Designing a minibinder against a P-II family nitrogen regulator

An aspartate near the end of a helix, beside an exposed leucine, marked the site studied on this P-II family nitrogen regulator from Planctomycetales. An 87-residue helical minibinder was edited against it, and each variant was compared with the best so far, the working design. Every structure and every effect on binding described here came from computation rather than experiment.

Target sequence: MSDSSERFTLFVIILNQPDLLDDVLTGFLDIGVQGATVLESRGMGQIIRQEMPIFAGLAGMFGENTGSRMIFSVMPEGLAESVFKLVDEVAQQVNSPGAAVCFTLPVDQFRLPKR

Starting binder: MTLEEILRELYREAKEDPDGPSARAAIELYEAYERSGGRLTPEEVLQNKFAAMREAREARGPDSPLSPDDKSLRAAGKEALRRLLAQ

This is the structural model for those sequences.
Amino acid sequence: MSDSSERFTLFVIILNQPDLLDDVLTGFLDIGVQGATVLESRGMGQIIRQEMPIFAGLAGMFGENTGSRMIFSVMPEGLAESVFKLVDEVAQQVNSPGAAVCFTLPVDQFRLPKR
Amino acid sequence: MTLEEILRELYREAKEDPDGPSARAAIELYEAYERSGGRLTPEEVLQNKFAAMREAREARGPDSPLSPDDKSLRAAGKEALRRLLAQ
């Protein structure tokens, strides 16, 4: 029986440690997230460090020049808490505050194209 | 490298080292794929195994510890994704 009151959310993850992507996607399989889109990205802090040579030495010392990933997934609203917990667990694997930032937006309608 | 090729590699590796952390799940995944006789894609087989794991864990209760089979499946899934992402 379909649930016409089911609500969807857009879950966005900005992953500043791109080598953690396999952990995030494995977690999506584990939770039952059906799919996601992954884009390569750069945050303002990464751009500033790359654009100013005096900061380039500091960035090399901390090993943070690999860019970021932006991950989107439309999912049933009920999965969101599990995904927040997943991101917390994955981010705790590194000693870098801000390794991941995430948020949700309400989705008014979600449709998959026929054919 | 395709998911089918990766699952086949993981299967061969599991036969050579059956005590590896993903070995049991790697064998079960590829055998399920072969048993499907072309009815299921490798992705469908992987997703079906994870769905079955979720259902079994729900039946045991949300705080139940992961079984050895659960851990093996997670390890196999992670390794498959790692290989897909490396290309």

In the starting model, that aspartate, target Asp30, formed salt bridges with binder Arg57 and Arg74. On the binder's third helix, Leu46 rested against target Leu29, and Phe50 covered Leu29 and Asp30. Binder Arg54 hydrogen-bonded to the Leu29 backbone and lay along target Asp30, Ile31 and Gly32. On the fourth helix, Lys78 paired with target Asp23, Leu81 met target Leu25 and Thr26, and Leu85 met target Leu21 and Asp22.

The first edit, L46S in the third helix, gave a large predicted loss. Leucine had leaned on target Leu29, and with serine the binder could not be placed reliably. A small polar side chain may have been a poor neighbor for that leucine, or may have weakened the binder's own helix.

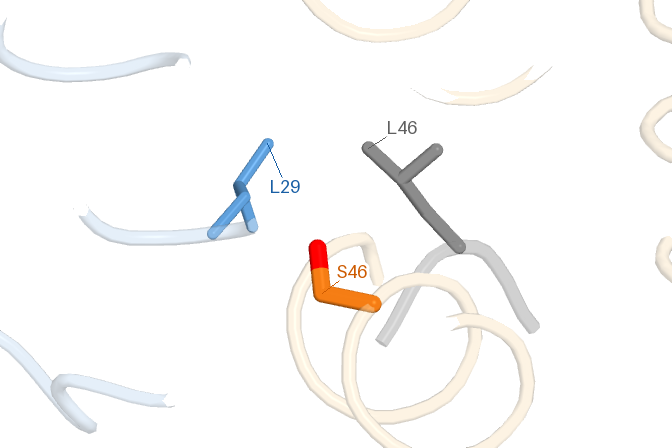
L46S laid onto the earlier design's pose, with the old side chain in gray, the new one in orange and target Leu29 in blue. Dashes in these pictures mark polar contacts in a single prediction; only those that persist from model to model count as bonds in the text.

D70E, in the fourth helix, was strongly disfavored by the calculation. Asp70 had no consistent contact with the target, and glutamate kept its charge, yet no dependable complex emerged. The contacts did not explain this result.

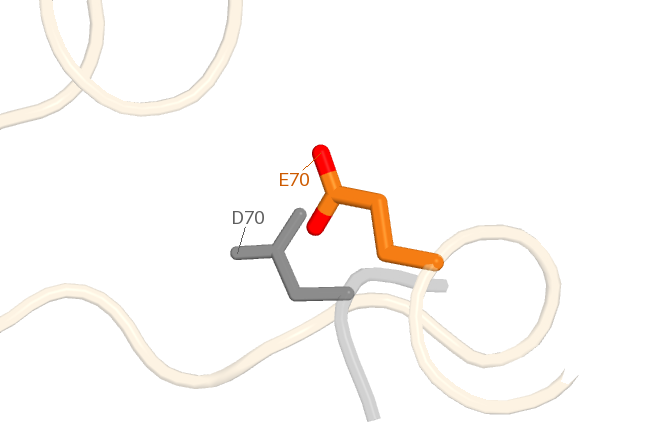
D70E, with no target residue close enough to be drawn.

With L85A, predicted affinity was lower. Near the end of the fourth helix, leucine had reached target Leu21 and Asp22, whereas alanine only grazed Leu21. Binder Leu81 picked up target Leu29, while Arg54 lost Gly32. The shorter side chain probably left nonpolar surface uncovered.

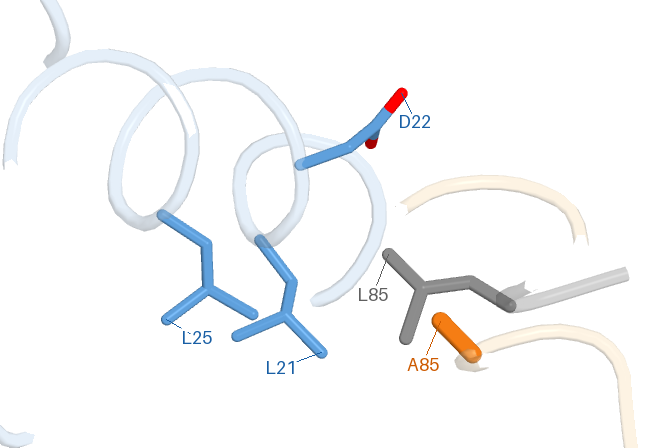
L85A beside target Leu21, Asp22 and Leu25.

K78E was expected to hurt badly. Lysine had formed a salt bridge with target Asp23 and touched Thr26, but the glutamate variant had no convincing placement. A negative charge was probably repelled by target Asp22 and Asp23.

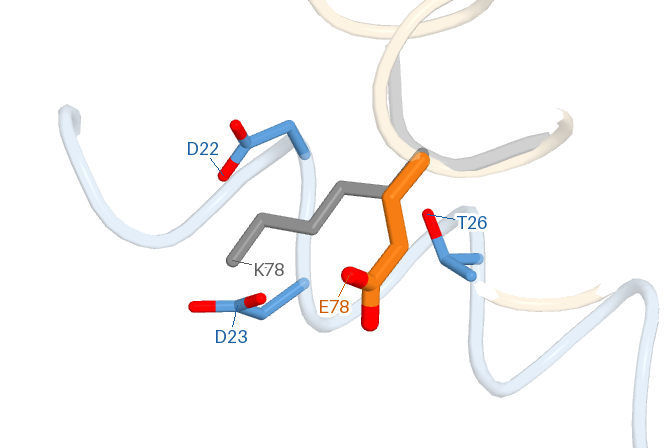
K78E laid onto the earlier design's pose, with target Asp22, Asp23 and Thr26.

G77A, in the fourth helix, brought a large predicted gain. Glycine had brushed target Thr26; alanine brushed Leu29 as well, and binder Met53 settled against target Asp30. Such light contacts suggested that some of the benefit came from a steadier helix, since alanine favors helices much more than glycine does. This variant became the working design.

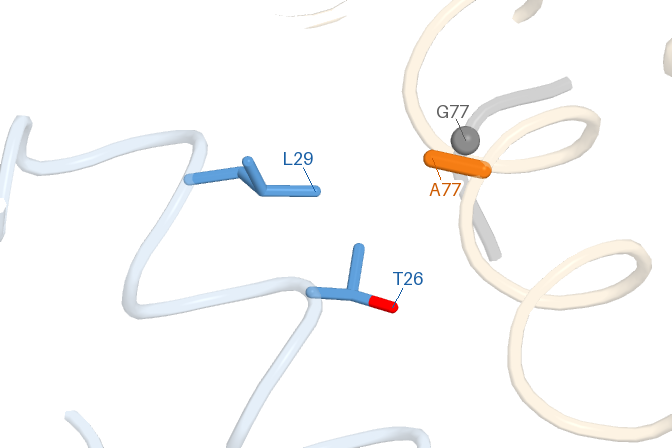
G77A beside target Thr26 and Leu29.

The calculation disfavored K78H. Lysine had lain against target Asp22, Asp23 and Thr26. Histidine kept those neighbors and hydrogen-bonded to the aspartates, but lost the salt bridge to Asp23. A mostly neutral ring seemed a poorer match for this acidic patch.

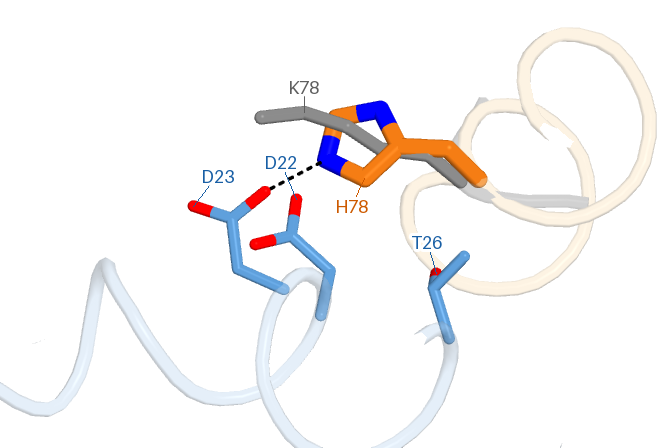
K78H with target Asp22, Asp23 and Thr26.

L85A, now made alongside Ala77, produced a large predicted loss. Packing against target Leu21 and Asp22 again shrank to a faint touch on Leu21, and binder Met53 left Asp30. A new hydrogen bond from binder Gln47 to the backbone of target Gln34 apparently could not compensate.

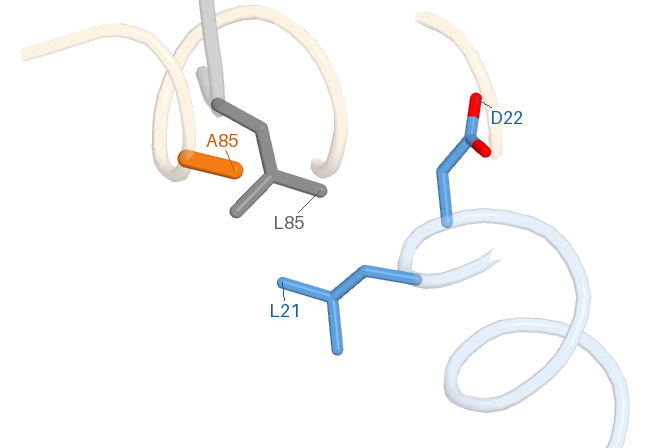
L85A beside target Leu21 and Asp22.

Predicted affinity was much lower with F50L. The phenylalanine ring had spanned target Leu29 and Asp30, and with leucine the model found no reliable binding arrangement. Hydrophobic character alone seemed insufficient without the broad, flat ring.

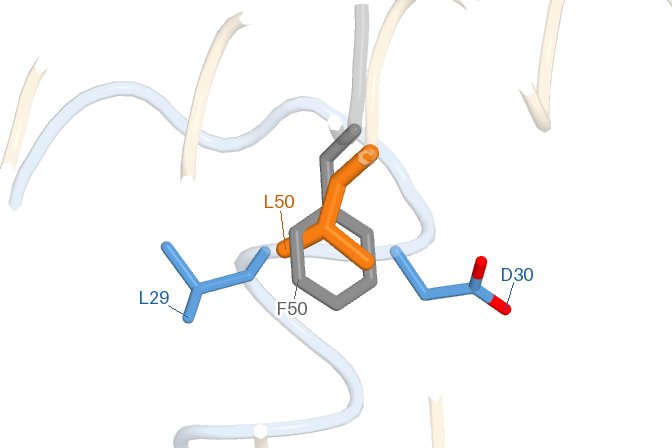
F50L with target Leu29 and Asp30.

K78Q was strongly disfavored by the calculation. Glutamine still touched target Asp22, but lost Thr26 and offered Asp23 a hydrogen bond in place of a salt bridge. Binder Arg82 paired with Asp22, while Met53 came away from Asp30. The new ion pair apparently did not replace what lysine had supplied.

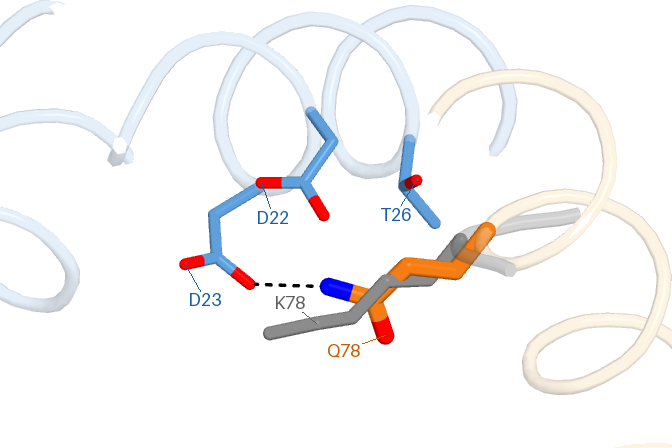
K78Q near target Asp22, Asp23 and Thr26.

K78R also gave a large predicted loss. Arginine kept lysine's charge and its contact with target Thr26, and formed salt bridges with Asp22 as well as Asp23. The contacts therefore left the loss unexplained, although the bulkier head group may have fitted less comfortably.

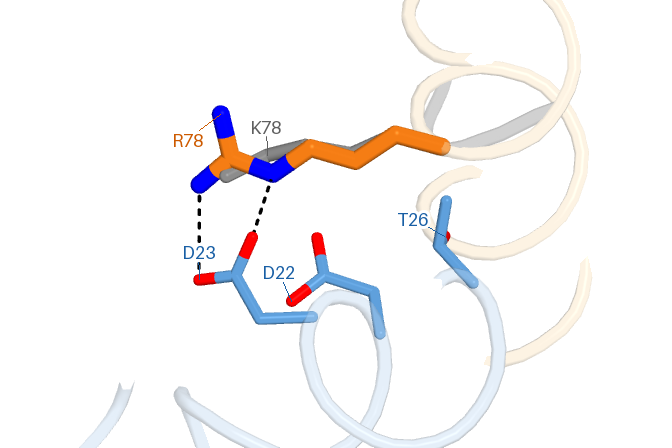
K78R near target Asp22, Asp23 and Thr26.

R74T, in the fourth helix, was expected to hurt greatly. Arginine had formed a salt bridge with target Asp30, and the threonine variant could not be positioned with confidence. Threonine was probably too short to reach the aspartate, and its branching suits helices poorly.

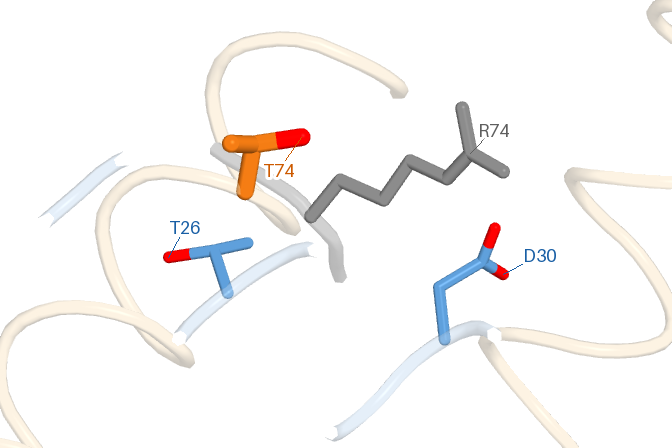
R74T with target Thr26 and Asp30.

Q47M, in the third helix, left predicted affinity about the same. Glutamine had only skimmed target Leu29 and Gln34, whereas methionine sat against them. The closer packing brought no clear advantage, and Gln47 stayed.

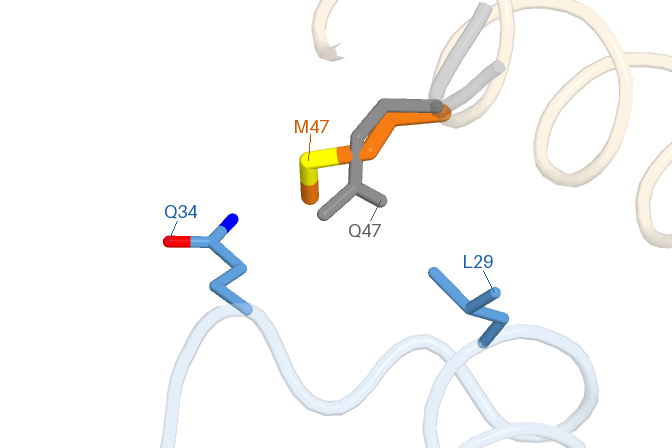
Q47M beside target Leu29 and Gln34.

M53N, also in the third helix, was favored by the calculation. Methionine had rested on target Asp30, while asparagine made no steady contact, and binder Leu46 also came away from target Leu29. Lost contacts did not readily explain a gain, though removing a greasy group from beside a charged aspartate may have helped. Asn53 joined Ala77 in the working design.

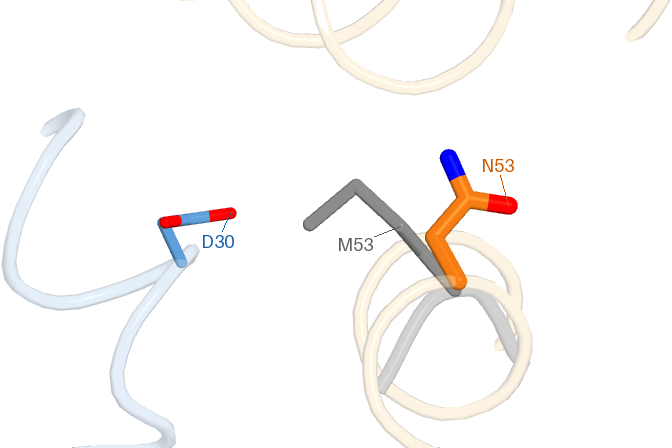
M53N near target Asp30.

L81F was essentially neutral in the calculation. Leucine had covered target Asp22, Leu25 and Thr26, and phenylalanine extended to Leu29. Binder Leu46 regained Leu29, and Lys78 added a salt bridge to Asp22 and a backbone hydrogen bond to Thr26. This busier interface was predicted to bind no better, so Leu81 was retained.

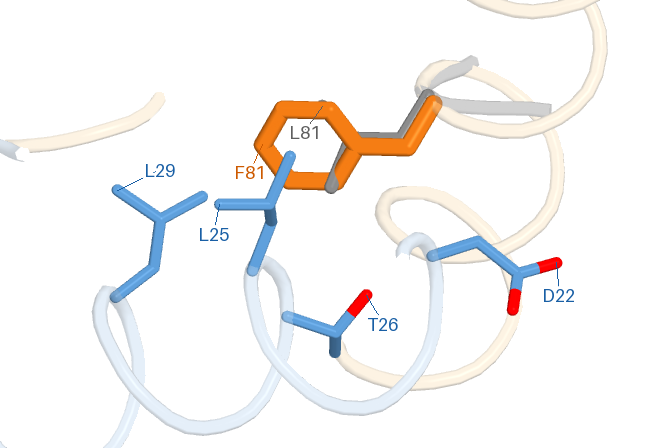
L81F among target Asp22, Leu25, Thr26 and Leu29.

With R74H, predicted affinity hardly moved. Histidine replaced the salt bridge to target Asp30 with a hydrogen bond and close packing. This suggested that reaching the aspartate with a polar group mattered more here than a full charge. The edit was not carried forward.

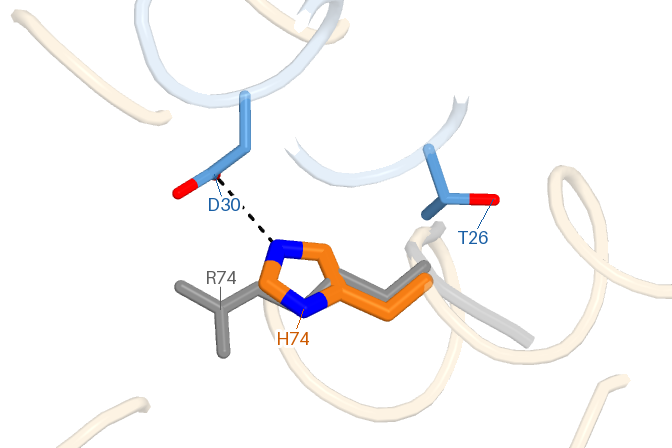
R74H with target Thr26 and Asp30.

R74K likewise gave no clear predicted gain or loss. Lysine preserved the salt bridge to target Asp30 and lay against Thr26 and Asp30. It appeared to do arginine's job about equally well, and the working design kept Arg74.

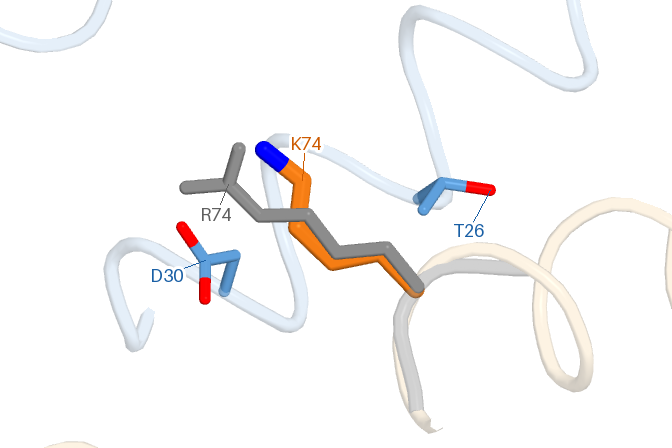
R74K with target Thr26 and Asp30.

F50Y led to a large predicted loss. Where phenylalanine had covered target Leu29 and Asp30, tyrosine yielded no trustworthy complex. Its added hydroxyl may have lacked room or been costly to bury. Together with the leucine variant, this pointed to a need for both the shape and the nonpolar character of phenylalanine.

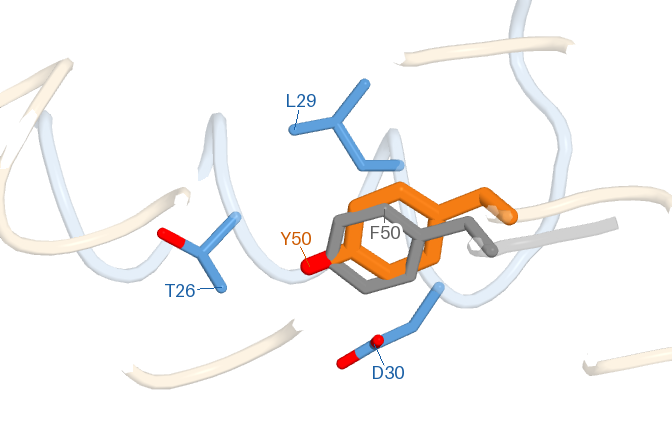
F50Y beside target Thr26, Leu29 and Asp30.

K78Q, repeated with Asn53 present, lowered predicted affinity. Glutamine touched target Asp22 and Thr26, and binder Arg82 met Asp22, but the salt bridge to Asp23 again became a hydrogen bond. Across the variants at this position, lysine's combination of positive charge and slender shape seemed to fit best.

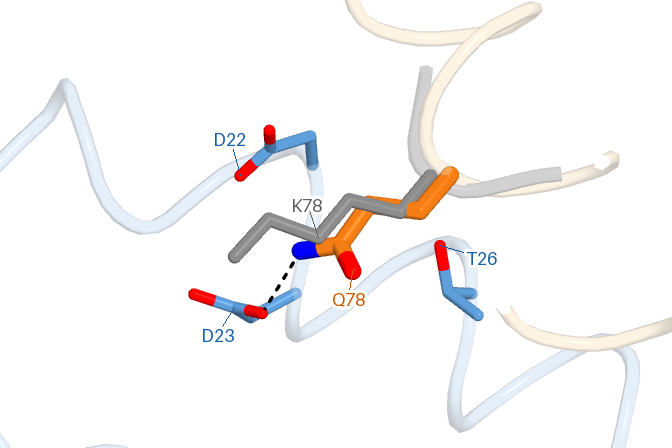
K78Q with target Asp22, Asp23 and Thr26.

The best design overall carried G77A and M53N. It showed a large predicted gain over the start, and its interface was modelled with confidence.

Final binder: MTLEEILRELYREAKEDPDGPSARAAIELYEAYERSGGRLTPEEVLQNKFAANREAREARGPDSPLSPDDKSLRAAAKEALRRLLAQ

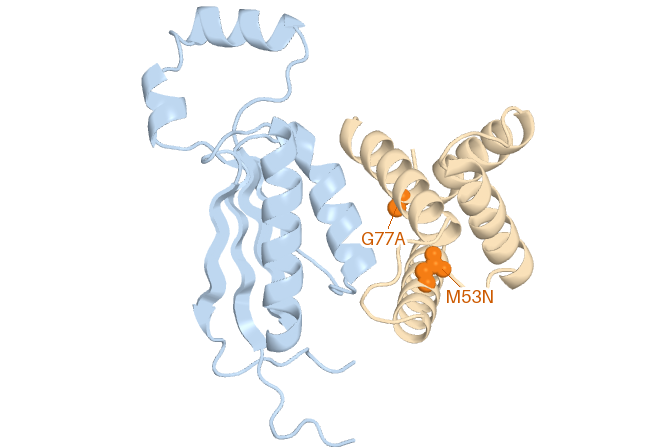
The final complex, with the target in pale blue, the binder in pale orange and the side chains changed by M53N and G77A as orange spheres.

For this target, the predictions favored a binder that covered the exposed leucines and met the aspartates with positive side chains. Around target Leu29 and Asp30, that meant phenylalanine at binder position 50 and a polar side chain able to reach Asp30 from position 74, whether arginine, lysine or histidine. Binder Arg54 and Arg57 also held this region, although neither was edited. Toward target Leu21 through Thr26, the preference was for lysine at 78, a large hydrophobic residue at 81 and leucine over alanine at 85. In support, alanine was favored over glycine at 77, and asparagine over methionine at 53.

The predictions argued against leucine or tyrosine at binder position 50, threonine at 74 and every replacement tried at 78, even arginine. They also disfavored serine at 46 and glutamate at 70, although neither position held a steady target contact in the final model. Added contacts alone were a poor guide to higher predicted affinity.